Side-chain replacements in a minibinder against anaphase-promoting complex subunit 10

The target was anaphase-promoting complex subunit 10.

Target sequence: MTTPNKTPPGADPKQLERTGTVREIGSQAVWSLSSCKPGFGVDQLRDDNLETYWQSDGSQPHLVNIQFRRKTTVKTLCIYADYKSDESYTPSKISVRVGNNFHNLQEIRQLELVEPSGWIHVPLTDNHKKPTRTFMIQIAVLANHQNGRDTHMRQIKIYTPVEESSIAPSKY

Starting binder sequence: DNKFTLTNLGGQQFVFFVDDDELRFIQELMRNGGSSDAALRQILDDYMRRRGDDLDDDERRFLEFIFQIVLDYLREQRRAQQ

Structure prediction before any mutation:
């Protein structure tokens, strides 16, 4: 085997934003965390600062819930996790669920992270490679490295596709 | 848009990004946090009545969702003070 077992980092989502094909929409949602240490909550997930982090303060699974005002098209979820920085707080198993409410969530992706070192791009496409329409996204940390109880995440971004008419060249 | 944050006694955190009208509605609930559940519900009903047909079904659903989060928070605060 020539591939390392570790989870390779993806590109910085700012590069994706610069293409003009997607828009970050986390500011359009209610965010909730199943627990957090004071000072280590949603602000730390959303501040564009990789030195800060959300730290849970409770039992597994640790949940991030993102609920939109309207049924919303979501294409990609980006999560920043870094094993070298966070060791036993680093997620190792994550379930991503979507649905209309907490009672009707369905898992659309399950991730197993092996010593991640940066951005993780999670496609939110259905079986036909189309972006998902949903009222909410739930990110569930089911396990951490080294059997750690509490978790860290350093950034979360959620992208919707931009319609072609919104990015069309004006000179033609 | 305005950011409004609640953290309950169990450490669960909620963060809302809301417009000025929604923020004033939430602040009215918070100022009246000692009131009965029925009185708090009346604040929501009055707000929705004032907005009338300006609110579509998704906006009404969202206001009910926010209301329930704030109500649960206020209930917890009242019980902790007893």
């Amino acid at each position: 085997m020539t591939t390392p077992n570790k989870t390779p980092p993806g590109a910085d989502p700012k590069q994706l934003e610069r293409t003009g094909t997607v828009r970050e929409i986390g500011s359009q949602a209610v965010w909730s965390l199943s627990s957090c240490k004071p000072g280590f909550g949603v602000d730390q997930l959303r501040d564009d600062n990789l030195e800060t982090y959300w730290q849970s303060d409770g039992s597994q699974p640790h949940l991030v819930n993102i609920q939109f005002r309207r049924k919303t098209t979501v294409k990609t979820l980006c999560i920043y996790a870094d094993y070298k920085s966070d060791e036993s707080y680093t997620p190792s198993k994550i379930s991503v669920r979507v649905g209309n409410n907490f009672h009707n969530l369905q898992e659309i992706r399950q991730l197993e992270l092996v010593e991640p070192s940066g951005w993780i791009h999670v496609p939110l496409t259905d079986n036909h490679k189309k972006p998902t329409r949903t009222f909410m996204i739930q990110i569930a940390v089911l396990a951490n490295h080294q059997n750690g109880r509490d978790t860290h995440m350093r950034q979360i971004k959620i992208y919707t596709p931009v319609e072609e008419s919104s990015i069309a060249p004006s000179k033609y | 848009d305005n950011k409004f944050t609640l953290t309950n006694l169990g450490g669960q955190q909620f963060v809302f990004f809301v417009d000025d009208d929604e923020l004033r509605f939430i602040q009215e609930l918070m100022r009246n946090g000692g009131s009965s559940d029925a009185a708090l519900r009346q604040i929501l009903d009055d707000y929705m009545r004032r907005r009338g047909d300006d609110l579509d079904d998704d906006e009404r659903r969202f206001l009910e969702f926010i209301f329930q989060i704030v109500l649960d928070y206020l209930r917890e605060q009242r019980r902790a003070q007893q």

All structures and binding outcomes described here came from computation, and none was measured.

1. The first variant, D56Q/F62W, had a much lower predicted affinity than the starting design. Binder Asp56, in a loop, had formed a salt bridge with target Arg70. The uncharged glutamine found no steady partner, and binder Glu59 also lost its bridge to that arginine. In helix 3, Trp62 kept the phenylalanine's contacts with target Val30 and Arg69 and added Phe68. The lost charge pairing was a plausible cause, although this variant could not separate the replacements.

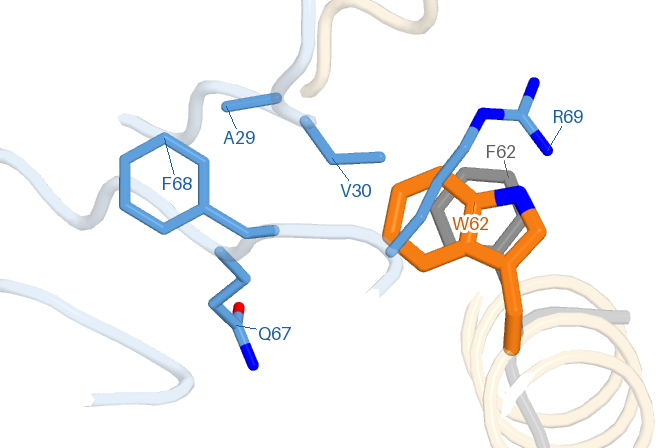
F62W is shown with the old side chain in gray, the new one in orange, and target residues including Val30, Phe68 and Arg69 in blue. Only one of the repeated predictions is pictured each time, with dashes for its possible hydrogen bonds; a bond that most other predictions lack is treated as absent in the text.

2. With D58E/F62L, the modelled interaction became much weaker. Binder Asp58, in helix 3, had rested against target Arg70 and paired with its charge, whereas the longer glutamate lay against target Phe135. Leu62 retained target Arg69 but not Val30, and binder Phe65 shifted from target Val30 to Phe102. Conserving charge and hydrophobic character had not conserved the contacts.

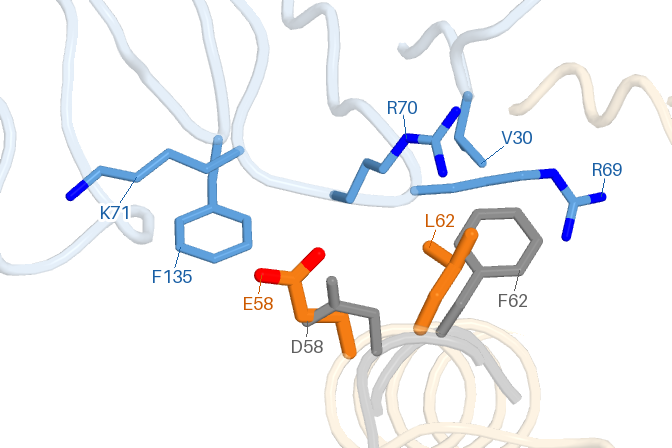
D58E/F62L is shown with target Val30, Arg69, Arg70 and Phe135.

3. The single replacement F62Y was predicted to be neutral. Tyrosine preserved the ring's contacts with target Val30 and Arg69 and also reached Phe68. The site appeared to accommodate a hydroxyl group in this background without rewarding it, and the starting design remained the current lead.

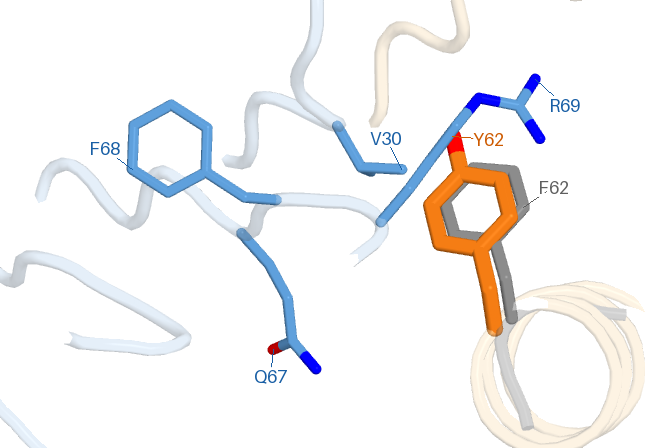
F62Y is shown among target Val30, Gln67, Phe68 and Arg69.

4. Q13E, in binder strand 2, lowered predicted affinity sharply. Gln13 had made a main-chain hydrogen bond with target Leu33, bonded to the backbone of Val42, and lain against Leu33 and Cys36. Glutamate kept all of this except the packing against Leu33. So small a change in contacts hardly explained the result; a possible reason was the cost of placing a negative charge in a site suited to a neutral amide.

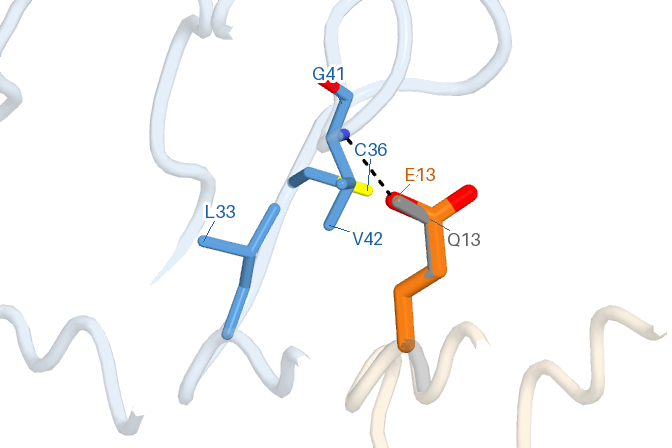
Q13E is shown beside target Leu33, Cys36 and Val42.

5. F62W alone left predicted affinity about the same. The larger ring covered target Ala29 and Phe68 as well as Val30 and Arg69, while binder Phe17 lost its backbone hydrogen bond to target Arg69. Since tryptophan was tolerated by itself, the penalty in variant 1 probably came from D56Q or from the combination.

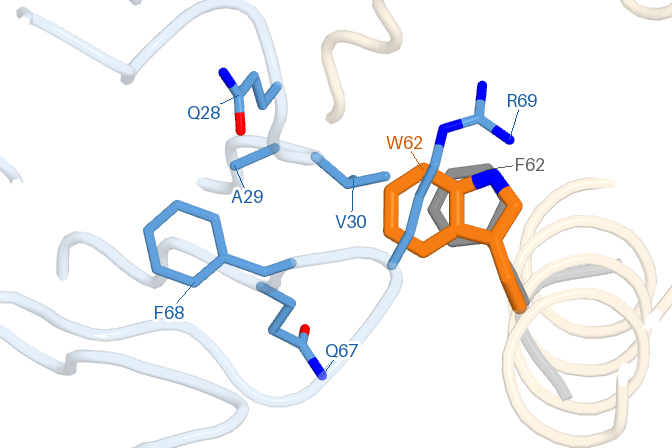
F62W is shown with target Ala29, Val30, Phe68 and Arg69.

6. F17N/R61Y was level with the current lead by the score. In strand 2, Asn17 stayed against target Ser27 and bonded to the backbone of Ala29, giving up Trp31 and Arg69. In helix 3, Tyr61 remained against target Phe135 but exchanged the arginine's hydrogen bonds to the Phe68 and Arg69 backbone for bonds to Asn101 and the Asn100 backbone. Binder Asp58 also gained a bond to the backbone of target Lys71, and binder Phe65 reached target Met136. Gains and losses may have cancelled, and neither replacement was kept.

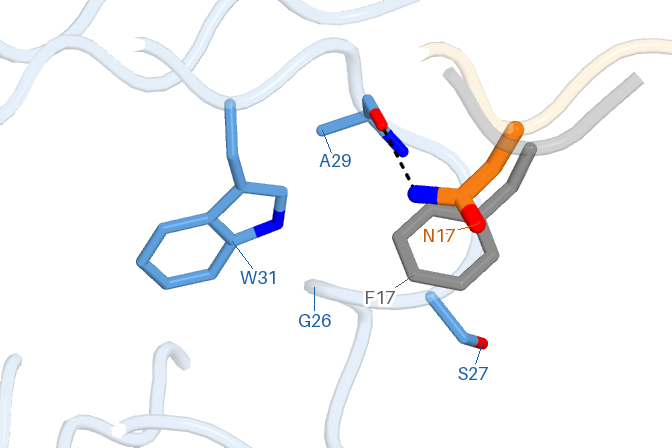
F17N is shown near target Ser27, Ala29 and Trp31.

7. The pair Q13L/E22Y was predicted to be strongly deleterious. Leu13 nestled among target Leu33, Cys36, Gly41 and Val42, but its hydrocarbon side chain could not bond to the Val42 backbone. In helix 1, binder Glu22 had formed a salt bridge with target Arg69, which tyrosine merely grazed. The main-chain bond from binder Gly11 to target Cys36 and the bridge from binder Asp58 to target Arg70 also disappeared. Extra nonpolar contact apparently did not repay these polar losses.

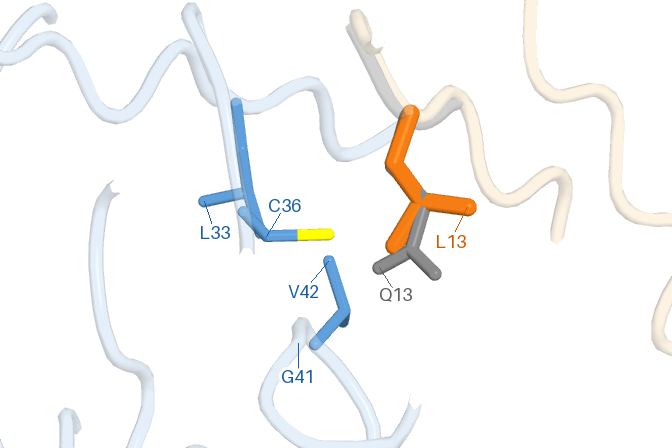
Q13L is shown among target Leu33, Cys36, Gly41 and Val42.

8. K3Y made the modelled interaction far weaker. Lys3, in binder strand 1, had formed a salt bridge with target Asp43, whereas tyrosine scarcely reached that residue. With no other contact changing, the simplest inference was that this part of the target favored a positive charge opposite its carboxylate.

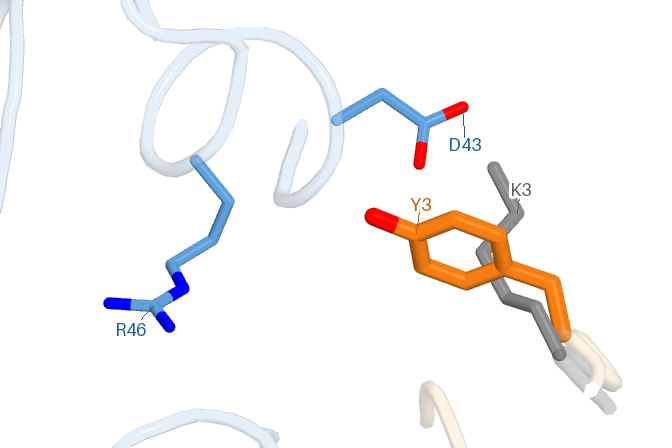
K3Y is shown with target Asp43 and Arg46.

9. Predicted affinity was higher with F65Y, which became the current lead. In helix 3, Tyr65 kept the contacts with target Val30 and Gln67 and extended to Phe102. Binder Phe62 gained contact with target Gln67, although binder Asp58 lost its salt bridge to target Arg70. A ring with a polar tip may have suited this mixed aromatic and polar surface, though no new hydrogen bond appeared.

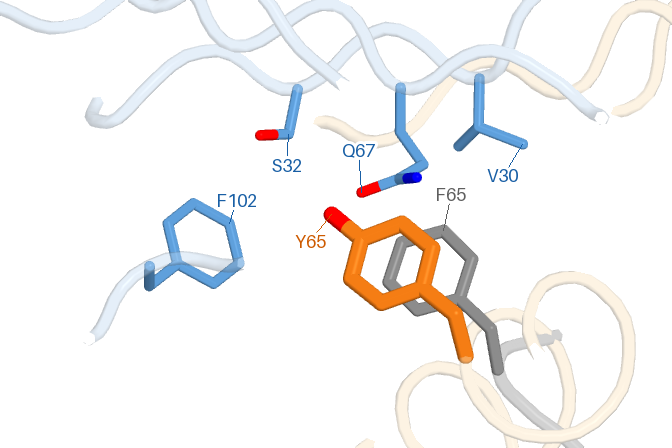
F65Y is shown beside target Val30, Gln67 and Phe102.

10. Adding F62Y to the lead carrying Tyr65 gave a variant that was inferior by the score. The ring at binder position 62 still met target Val30, Phe68 and Arg69 but no longer Gln67. The same replacement had been neutral in variant 3, which suggested that the neighboring Tyr65 left less freedom to accommodate another hydroxyl. Phe62 was retained.

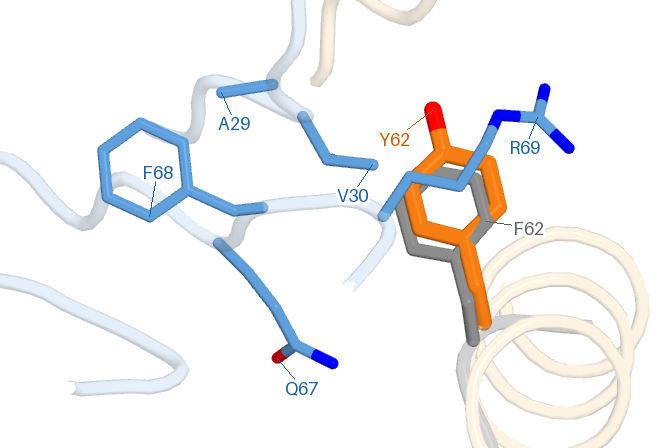
F62Y is shown against target Val30, Gln67, Phe68 and Arg69.

11. F17Y/I69N produced a large fall in predicted affinity. Tyr17 kept target Ser27 but lost the contact with Trp31 and the main-chain bond to Ala29 that Phe17 made in the current lead; its backbone bonded to target Arg69 instead. In helix 3, binder Ile69 had only brushed target Val30, and asparagine made no lasting contact. The larger structural change lay at position 17, but neither replacement was tested alone.

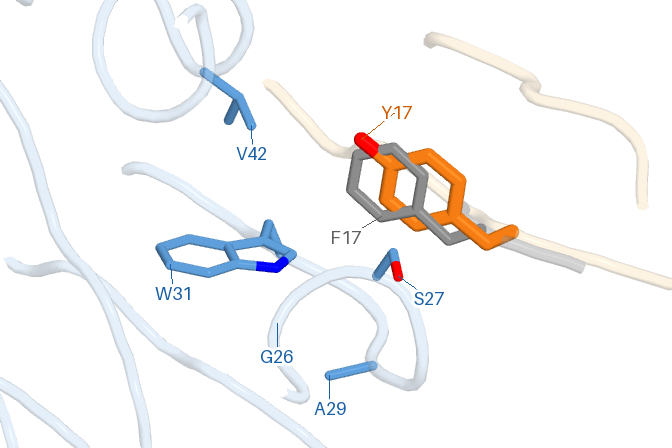
F17Y is shown with target Ser27, Ala29 and Trp31.

12. F4K/I69N strengthened the modelled interaction, and both replacements joined F65Y in the current lead. Position 4, in binder strand 1, had no steady target contact before or after. This time Asn69 lay against target Val30 and hydrogen-bonded to Gln67, an interaction unavailable to an isoleucine side chain. Binder Tyr65 left target Val30, gaining Phe135 and a bond to the Asn100 backbone, and binder Asp58 recovered its bridge to target Arg70. Binder Gln12 and Phe62 lost touch with target Ser34 and Gln67, respectively. The new polar bonds could explain the gain, but an indirect contribution from Lys4 could not be excluded.

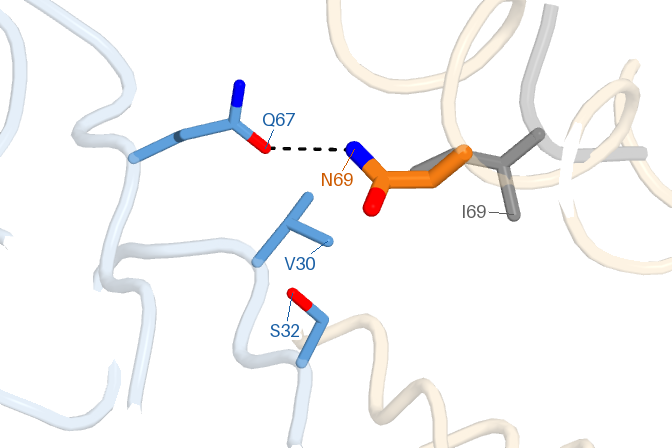
I69N is shown near target Val30, Ser32 and Gln67.

13. D56F/Y65L was predicted to be neutral and was not carried forward. Phe56 made no stable contact, and the bridges from binder positions 56 and 59 to target Arg70 vanished. Leu65 touched target Val30 and Gln67, giving up Phe135, Met136 and the Asn100 bond. Binder Phe17 also lost its bond to target Ala29, and binder Asp58 its contact with target Phe135. The contacts did not explain why so many losses cost so little, and the result cautioned against treating Asp56 as indispensable.

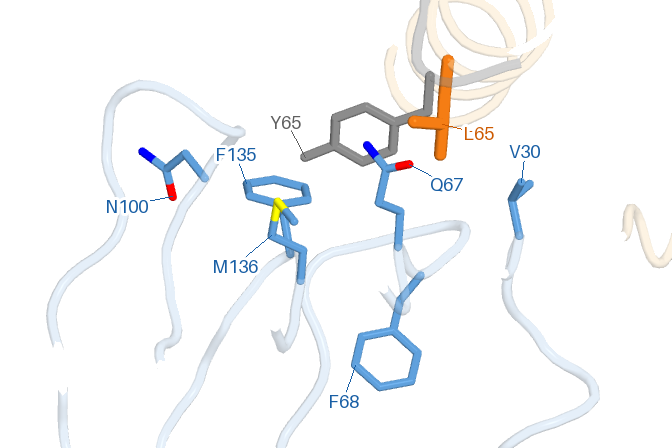
Y65L is shown among target Val30, Gln67, Asn100, Phe135 and Met136.

14. With E22I, predicted affinity was lower. Isoleucine could not maintain the salt bridge to target Arg69 and made only glancing contact with it. Binder Glu59 paired with that arginine instead, but the like charge of binder Arg51 now lay close to it too. Binder Asp58 lost its bridge to target Arg70, and binder Tyr65 its hold on target Asn100 and Phe135. Glu22 probably helped to balance a positively charged region.

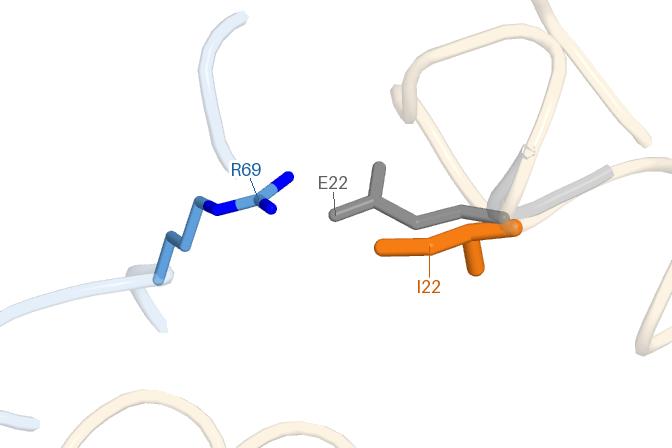
E22I is shown opposite target Arg69.

15. F62Y, now made in the lead carrying F4K/F65Y/I69N, was far inferior by the score. Tyr62 kept target Val30, Phe68 and Arg69 but lost Ala29. Binder Phe14, Tyr65 and Ile66 gathered around target Val30, while binder Phe17 lost target Ala29 and Trp31, and Tyr65 lost its bond to target Asn100. A hydroxyl tolerated in the starting design seemed here to disturb both strand 2 and helix 3.

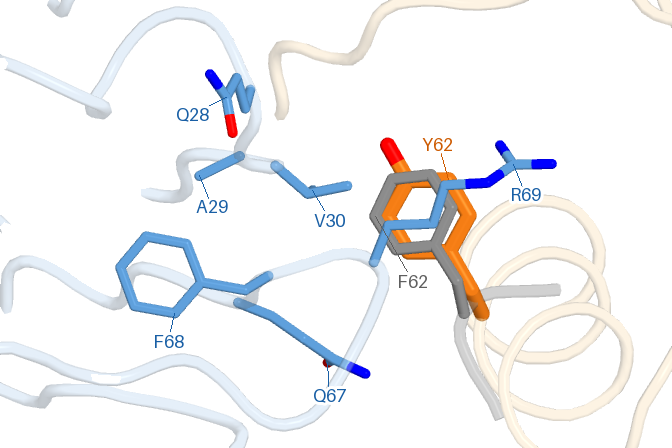
F62Y is shown beside target Ala29, Val30, Phe68 and Arg69.

16. For Q13L/D58S, the modelled interaction was much weaker. In the current lead, binder Gln13 had engaged target Leu33, Cys36 and the Val42 backbone, and binder Asp58 had contacted target Phe135 and paired with Arg70. The variant could not be placed reliably on the target, so its contacts were unknown. Removing both a hydrogen-bonding amide and a negative charge was a plausible cause.

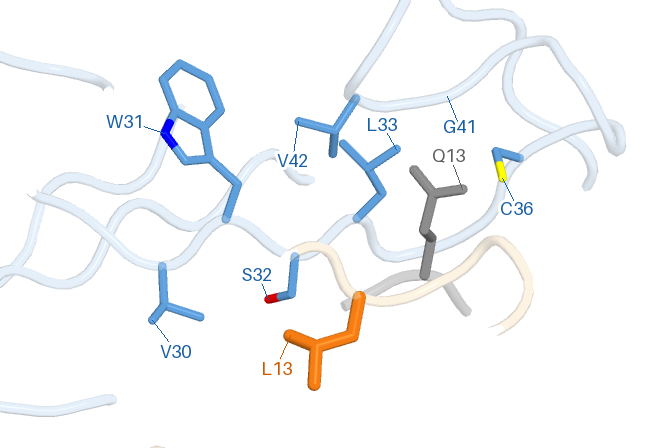
Q13L is shown with target Leu33, Cys36, Gly41 and Val42.

The best design overall was variant 12, which carried F4K/F65Y/I69N. Its predicted affinity was higher than that of the starting design, and its interface was modelled with confidence.

Final binder sequence: DNKKTLTNLGGQQFVFFVDDDELRFIQELMRNGGSSDAALRQILDDYMRRRGDDLDDDERRFLEYIFQNVLDYLREQRRAQQ

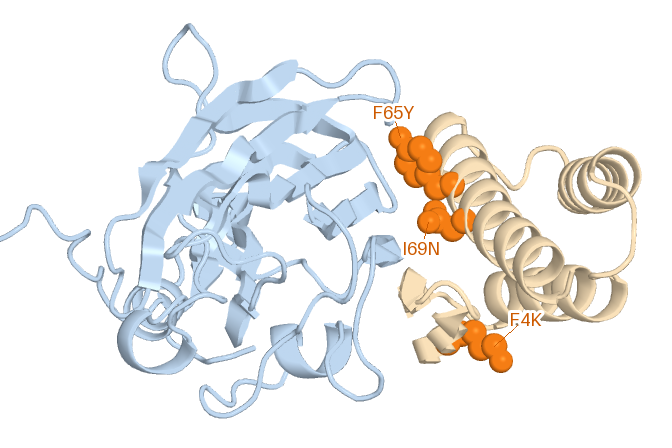
The final complex is shown with the target in pale blue, the binder in pale orange, and the side chains changed by F4K/F65Y/I69N as orange spheres.

The predictions favored a binder whose strand 2 paired with the target backbone, through binder Gly11, Gln13, Val15 and Phe17 opposite target Cys36, Leu33, Trp31 and Ala29. Position 13 did best as a neutral amide able to bond to the backbone of target Val42. Glutamate there was strongly disfavored, as were both variants containing leucine. Binder Phe14, Phe16 and Phe17 supplied aromatic packing; at position 17, a variant containing asparagine was tolerated and one containing tyrosine was not.

Around this strand, the predictions favored complementary charges: a basic residue at binder position 3 for target Asp43, and an acidic one at position 22 for target Arg69. Uncharged replacements at either were best avoided. Binder Asp56, Asp58 and Glu59 paired with target Arg70, although individual bridges in this cluster could sometimes be lost without a net penalty.

In helix 3, the predictions favored phenylalanine at position 62 against target Val30 and Arg69, with tyrosine there to be avoided once Tyr65 was present. Tyrosine at position 65, beside target Gln67, was the only replacement predicted to be beneficial on its own, although a variant with leucine there was neutral. A small amide at position 69, bonding to target Gln67, was favored only in the company of binder Lys4.